# Shaping a minibinder against flavoredoxin

The target is flavoredoxin, a bacterial flavin-binding protein. The site consists mostly of loops, where prolines, alanines and other nonpolar side chains lie among exposed backbone groups and a few charged residues.

Target sequence: MRKEPSGSRDGNVKRRPVRRMPENTRKTGVKCVWKPGAMLFPLPVVMITSMGKDGRPNICTVAWTGTICSDPPMVSISLRKERYSYDIIRGSREFVVNVPSVRQIRVTDYCGVVSGREVDKFEKTGLTPAPASAIKTPLILECPLNLECSVKKTLDLGSHTMFIAEVVAVQVNAGLMTPSGRLALEKAGLAAFAHGGYYALGKKLGFFGYSVQKKKSNRK

Starting minibinder, 88 residues: SLADEKIDFRGMSIEEQLFALKKKASRLLYSGAPSKDVKNARDEFLREMRKAIKTAPPDDQKILAKAYRQSLPIFARALKQENELRRQ

This is the structural model for those sequences.
């Protein structure tokens, strides 16, 4: 079937798929050209806590985020200047990255579509602010992993400003620690964001380096 | 009030009990409750955590003991911070 020419489609204007492939007829090597857009998926989806001088903590959900450096440990988050959290974080130079489990995805979505300017998100969601270990900004107790961050730089990119931050402390649920001291993050029930949808992680497919691991021989 | 609410532990694991206790202390802290109420809730959480350490399997005792020691200064600093905000 001939596809009609359509208007612009990208993450900044409209969210429309260019084409759907039939489920039972997958054509190897056939490609459709899509408009340029913010299409790097899957992404983490996280709740960012911030707190200004008034001592009132706030939450905003961010998917434009990632680890950007291992040593020192650094992350980025990108925010529109219109977001309530933008001025708070710019002033405080701190935030917490709260990594939700699948059990927090509904409130994670809520915190991404409602402004903290209008509501107290901790009160509305029933999420619990709890003390951070190294910064003044509280974390979200319900989240299994919390990264305490200190802003080092900002970069204006256009629609978003990127906050570049050092991770100055990490808190994890004690139940995720093994007796050997390993963090069993695979048990945290992590989720991903992809093209407007939230997904649980599927089965483990391997570990880092497994593609070149020498297998033990059972030739005995 | 939140400070007077009792937590019903029936059917809760030790981990769920400790979570509920930390949640109560944290909510009191950030809701502006009197410092005495925050300290009482913190002390209940820490007391139950000490009990959990003593009854935990040996593999878990080291993890819980570290978490206990780390919790003391975290709550102390946060309460000092909140008290300073209230004086402004």
């Amino acid at each position: 079937m001939r596809k009609e020419p359509s208007g612009s489609r990208d993450g900044n204007v409209k969210r429309r798929p260019v084409r759907r492939m039939p489920e039972n007829t997958r054509k190897t090597g056939v490609k459709c050209v899509w408009k340029p857009g913010a299409m790097l998926f899957p992404l983490p989806v996280v709740m960012i806590t911030s707190m200004g001088k008034d001592g009132r903590p706030n939450i905003c959900t961010v998917a434009w985020t990632g680890t950007i450096c291992s040593d020192p440990p650094m992350v980025s988050i990108s925010l529109r200047k219109e977001r309530y959290s933008y001025d708070i974080i710019r002033g405080s130079r701190e935030f917490v990255v709260n990594v939700p489990s699948v059990r927090q995805i509904r409130v994670t979505d809520y915190c991404g579509v409602v402004s903290g300017r209008e509501v107290d998100k901790f009160e509305k969601t029933g999420l619990t602010p709890a003390p951070a270990s190294a910064i003044k900004t509280p974390l979200i107790l319900e989240c299994p992993l919390n990264l305490e961050c200190s802003v080092k730089k900002t970069l204006d990119l256009g629609s978003h400003t990127m906050f570049i931050a050092e991770v100055v402390a990490v808190q994890v649920n004690a139940g995720l620690m093994t007796p050997s001291g390993r963090l069993a993050l695979e048990k945290a029930g992590l989720a991903a964001f992809a093209h407007g949808g939230y997904y649980a992680l599927g089965k483990k497919l391997g570990f880092f380096g497994y593609s070149v691991q020498k297998k033990k021989s059972n030739r005995k | 009030s939140l400070a007077d609410e009792k937590i019903d532990f029936r059917g809760m694991s030790i981990e769920e009990q400790l979570f509920a206790l930390k949640k109560k202390a944290s909510r009191l802290l950030y809701s502006g409750a009197p410092s005495k109420d925050v300290k009482n809730a913190r002390d209940e959480f820490l007391r139950e955590m000490r009990k959990a350490i003593k009854t935990a399997p040996p593999d878990d005792q080291k993890i819980l003991a570290k978490a206990y020691r780390q919790s003391l200064p975290i709550f102390a600093r946060a309460l000092k911070q909140e008290n300073e905000l209230r004086r402004q």

The binder uses its first and third helices, which meet around target P131. Helix 1 also reaches target T128, L141 and E142, while helix 3 reaches K136, M177 and P179.

All structures and binding outcomes here are predictions from a modeled interface, with nothing measured. Each step alters the incumbent, the best design so far, and is judged against it. Substitutions always refer to the binder.

## 1. Q17→R/R77→K

Suppose Q17→R/R77→K were present. Would this design be predicted to become a poorer binder?

No, about as good as before, so the starting design stays. Position 17 in helix 1 makes no lasting contact with either side chain. In helix 3, R77 only grazes the target's A132–I135 loop, whereas lysine hydrogen-bonds to the backbone of A134. The new bond brings no evident gain.

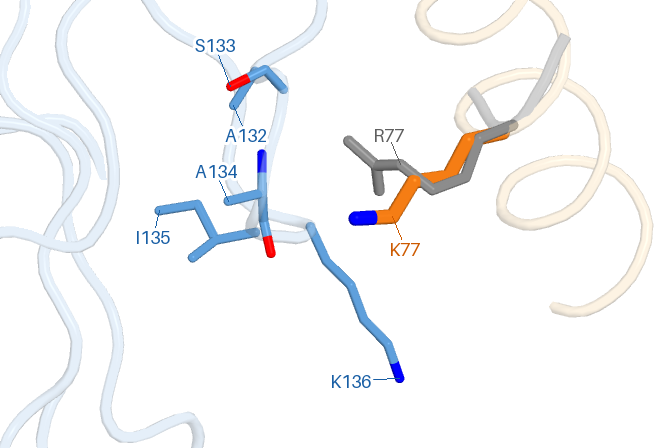
R77→K beside target A132–K136, with the old side chain gray, the new one orange and target residues blue, as in all close-ups. Here and below, any dashes link polar atoms that lie close in one sampled model; the text counts only contacts that most of the models share.

## 2. S26→D/L29→I

Is the S26→D/L29→I variant expected to bind the target worse?

Yes, worse, and it is set aside. In helix 1, S26 rests against target A130, and aspartate touches P131 as well. Position 29 meets P131 as either leucine or isoleucine. A charge pressed against this nonpolar patch may be costly, though isoleucine, which suits helices less than leucine, could contribute.

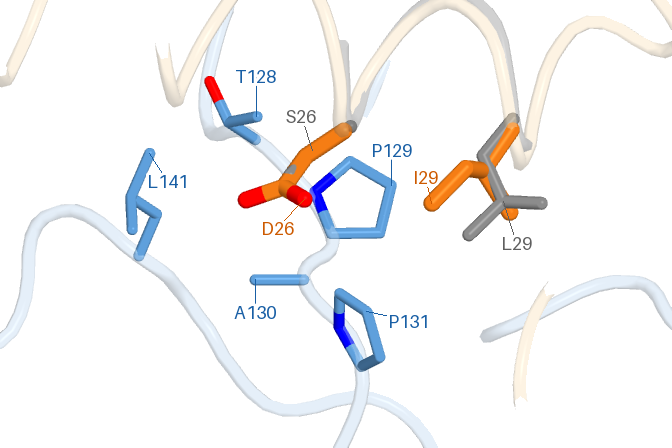
S26→D/L29→I near target A130 and P131.

## 3. D59→Y/I63→D

By the best estimate, does D59→Y/I63→D strengthen, weaken or preserve binding?

It weakens binding, by this estimate, and the incumbent stands. Tyrosine keeps the contact that D59 in helix 3 makes with target P179. One turn along, I63 lies against target M177, which aspartate hardly reaches. Trading that hydrophobic contact for a short, charged side chain is the likelier cause.

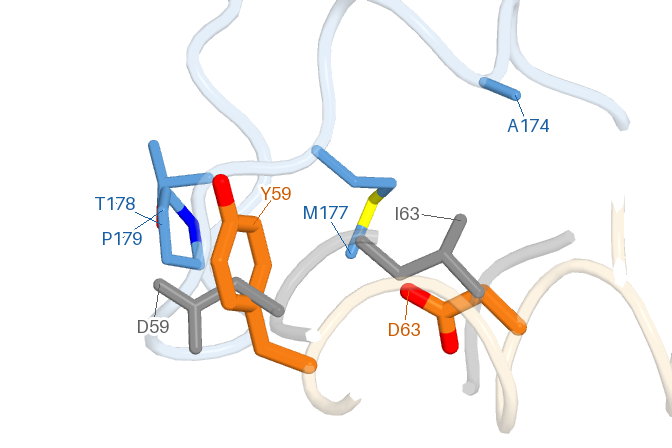
D59→Y/I63→D alongside target M177 and P179.

## 4. K23→S/R77→E

How does the K23→S/R77→E variant fare against the incumbent in the prediction?

It fares worse and is dropped. K23 in helix 1 leans on target T128, and serine replaces that packing with a hydrogen bond. Glutamate at 77 loses arginine's light touch on the target's A132–I135 loop. Either the lost packing or an acid near backbone carbonyls could be responsible.

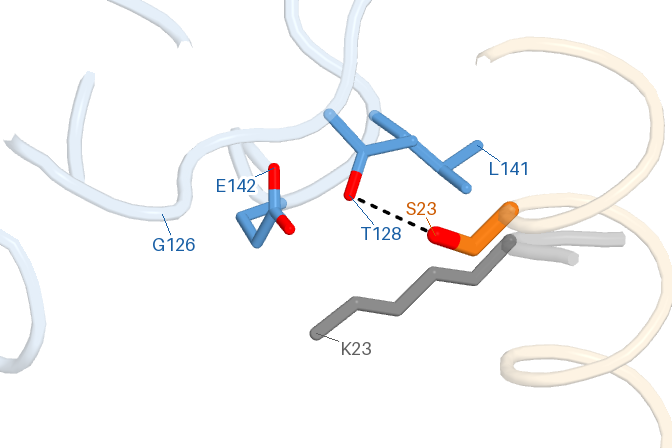
K23→S near target T128, with G126, L141 and E142.

## 5. S26→K/D59→S

Does S26→K/D59→S compromise predicted recognition of the target?

Yes, severely, so the incumbent is unchanged. S26 and D59 touch target A130 and P179, respectively, but the variant cannot be placed reliably enough to read its contacts. Together with step 2, this suggests that position 26 has little room for anything beyond serine, although D59→S may share the blame.

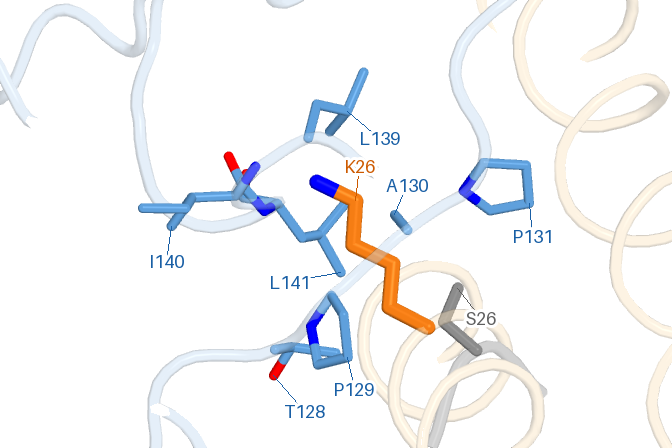
S26→K near target A130 and P131, with the variant laid onto the earlier design's pose.

## 6. D59→F/R77→N

Suppose D59→F/R77→N were present. Would the modeled binding become poorer?

No, it is about as good as before, and the pair is not adopted. Phenylalanine extends the contact at 59 from target P179 to M177 and T178, while asparagine at 77 makes no stable contact. Position 59 appears to tolerate an aromatic ring, which points further toward I63→D as the trouble in step 3.

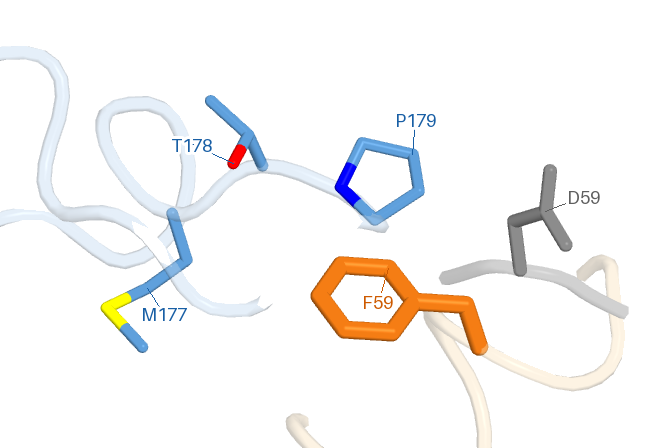
D59→F beside target M177, T178 and P179.

## 7. Q81→H/E82→K

Is the Q81→H/E82→K variant predicted to bind the target worse?

No, better, and it becomes the incumbent. Near the end of helix 3, histidine still lies against target K136 but gives up glutamine's hydrogen bond to its backbone. Position 82 has no persistent contact before or after, while binder L85 newly meets target K53. The helix end may settle more favorably, but neither substitution can be credited alone.

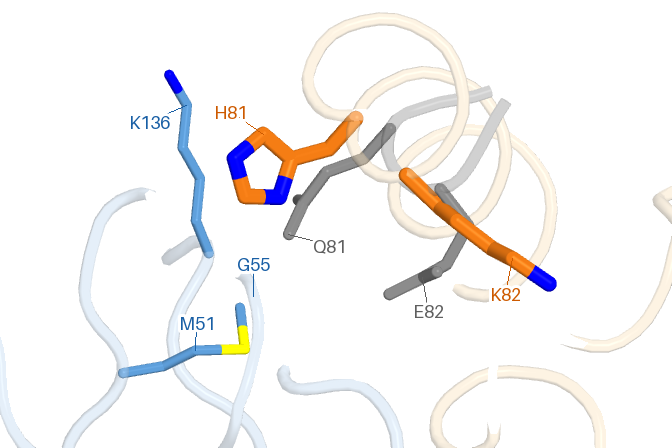
Q81→H/E82→K with target M51, G55 and K136.

## 8. E15→D/K22→Q

By the best estimate, does E15→D/K22→Q strengthen, weaken or preserve binding?

It preserves binding, by this estimate, and is not carried forward. Both positions lie in helix 1, where 15 stays clear of the target. Glutamine at 22 rests on target L141 as lysine does, suggesting that this contact depends on the side chain's carbon stem more than its charge.

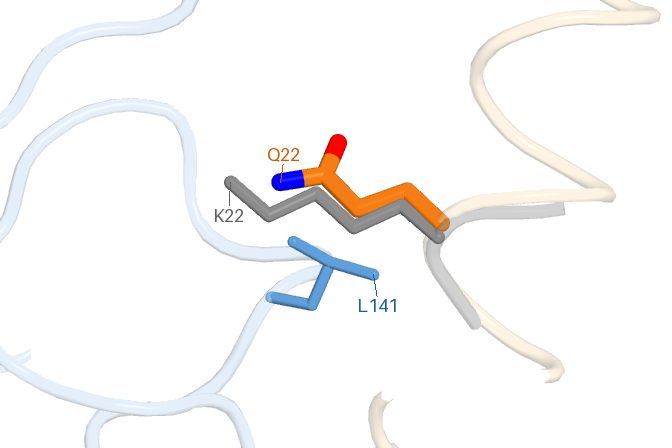
K22→Q next to target L141.

## 9. R27→H/H81→F

How does the R27→H/H81→F variant compare with the incumbent in computed binding?

It fares worse and is discarded. In helix 1, histidine at 27 keeps arginine's packing against target T128, but hydrogen-bonds to T128 instead of the G126 backbone. Phenylalanine at 81 touches target M51 as well as K136, while binder L85 loses target K53. The larger ring may shift the helix end, though the change at 27 could also matter.

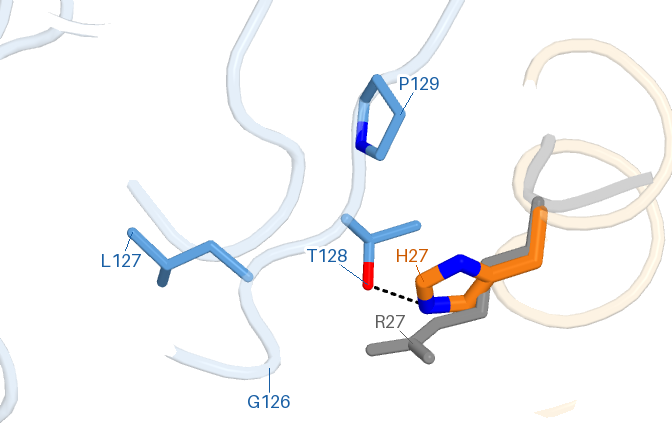
R27→H beside target G126–P129.

## 10. S26→L/R77→E

Does S26→L/R77→E compromise recognition of the target in the model?

Yes, greatly, and the incumbent remains. In the incumbent, S26 touches target A130 and R77 now hydrogen-bonds to the backbone of target S133. The variant has no dependable modeled placement. Acidic, basic and hydrophobic replacements at 26 have all accompanied losses, so size is a plausible common cause. Glutamate at 77, which cannot donate arginine's hydrogen bond, may add to the damage.

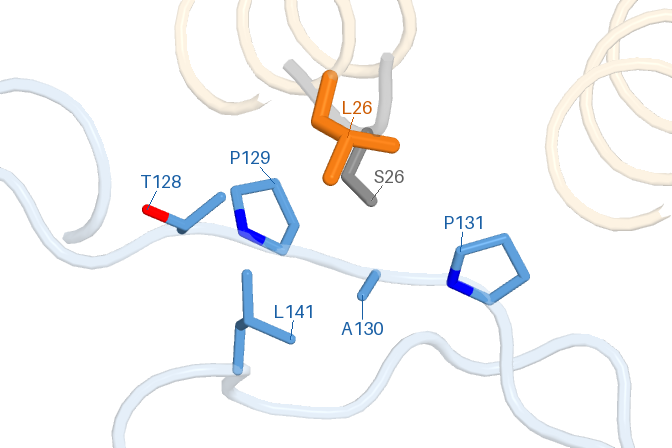
S26→L near target A130 and P131.

## 11. L29→E/I63→V

Suppose L29→E/I63→V were present. Would this design be expected to become a poorer binder?

Yes, a much poorer one, so it is rejected. Glutamate only brushes target P131, where L29 sits firmly. I63 reaches target A174 and M177 in the incumbent, but the smaller valine keeps only M177. Binder F75 also loses target P131, and L85 loses K53. Thinner hydrophobic packing at two separate places, with a charge beside the proline, may loosen the whole interface.

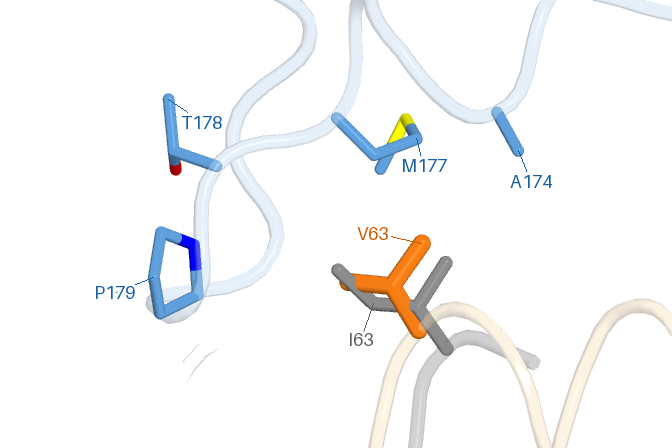
I63→V near target A174 and M177.

## 12. K22→Q/L85→I

Is the K22→Q/L85→I variant expected to bind the target worse?

No, about equally, and the incumbent stays. Glutamine again keeps the contact with target L141. At the tip of helix 3, isoleucine only skims target K53–G55, whereas leucine lies against K53. That contact therefore seems modest in value, and is unlikely to explain steps 7 and 9 alone.

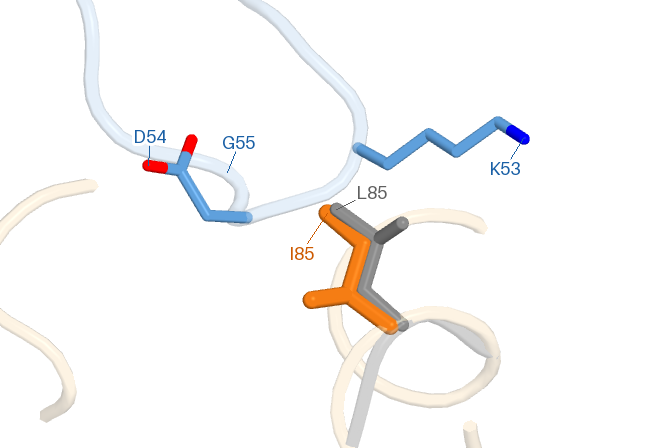
L85→I by target K53, D54 and G55.

## 13. F75→W/K82→M

By the best estimate, does F75→W/K82→M strengthen, weaken or preserve binding?

It strengthens binding, by this estimate, and becomes the new incumbent. Tryptophan in helix 3 keeps phenylalanine's contact with target P131, although binder L29 loses its own. Methionine at 82 reaches target M51, where lysine has no regular partner. A broader ring against proline and a flexible nonpolar chain against methionine are both plausible gains, and their shares cannot be separated.

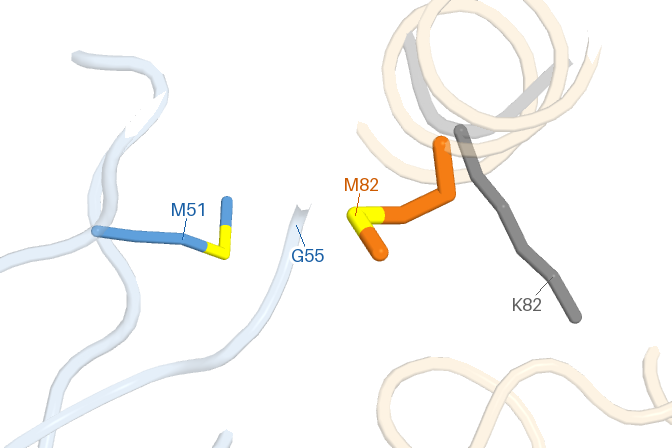
K82→M near target M51 and G55.

## 14. I74→W/W75→V

How does the I74→W/W75→V variant fare against the incumbent in the prediction?

It fares far worse and is set aside. I74 in helix 3 touches target P131 and S133, and tryptophan adds A132. Valine at 75 loses hold of P131, while binder L29 regains it. A ring at 74 apparently cannot stand in for one at 75, though crowding by the new tryptophan may also hurt.

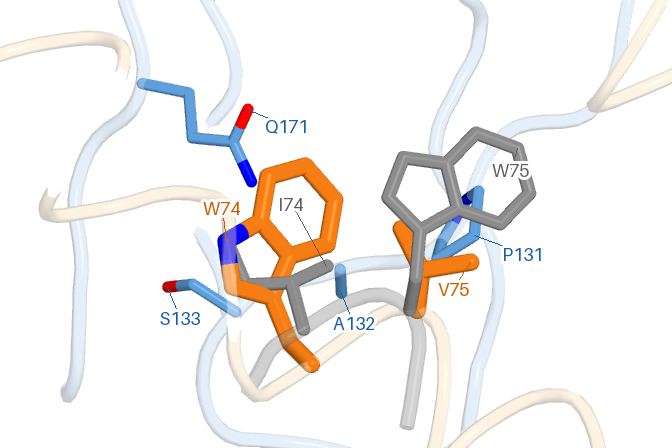
I74→W/W75→V around target P131, A132 and S133.

## 15. R27→L/K62→P

Does R27→L/K62→P compromise predicted recognition of the target?

No, recognition is essentially unaffected, and the incumbent is retained. By now R27 only grazes target T128, and leucine packs against it without evident benefit. Position 62 has no lasting target contact either way. Proline often disrupts helices, but may be tolerated here because it falls early in helix 3.

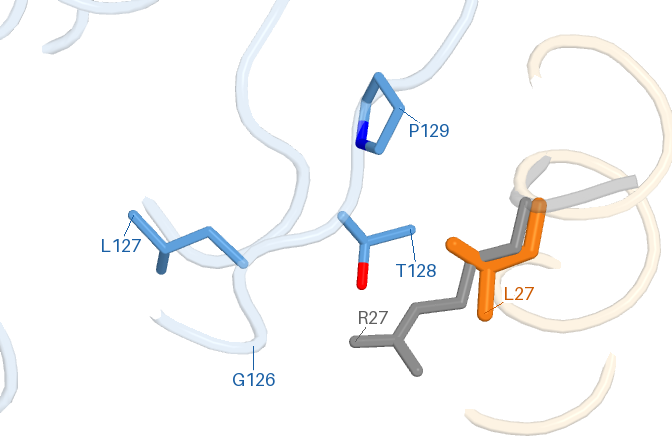
R27→L alongside target G126–P129.

## What this target wants from a binder

The best design comes from step 13. It carries F75→W/Q81→H/E82→M relative to the start and is predicted to bind far better, with a confidently modeled interface.

Final sequence: SLADEKIDFRGMSIEEQLFALKKKASRLLYSGAPSKDVKNARDEFLREMRKAIKTAPPDDQKILAKAYRQSLPIWARALKHMNELRRQ

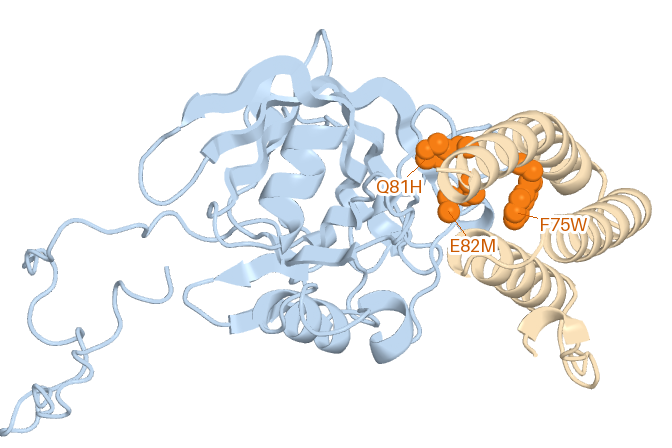
The final complex, with the target pale blue, the binder pale orange and side chains that differ from the start as orange spheres.

The predictions favor nonpolar cover for target P131, supplied by binder I74, A78 and an aromatic ring at 75, best seen with tryptophan. Binder Y30 spans P131 and neighboring target residues, including M51, P57 and P138, while F19 lies against target L141 and E142. Neither is varied, so their importance is inferred from contacts alone.

Around this center, the favored binder has a small serine at 26 against target A130, isoleucine at 63 against M177, histidine at 81 against K136 and methionine at 82 against M51. Lysine at 23 is worth keeping beside target T128. Binder positions 22, 27, 59, 77 and 85 accept some alternatives with little predicted change.

The predictions argue against larger side chains at 26, smaller ones at 63, acids at 29 or 77, and moving the aromatic ring from 75 to 74. Because substitutions come in pairs, each warning is an inference. Extra contacts or hydrogen bonds alone do not ensure better predicted binding; a well-fitted nonpolar surface appears to matter more.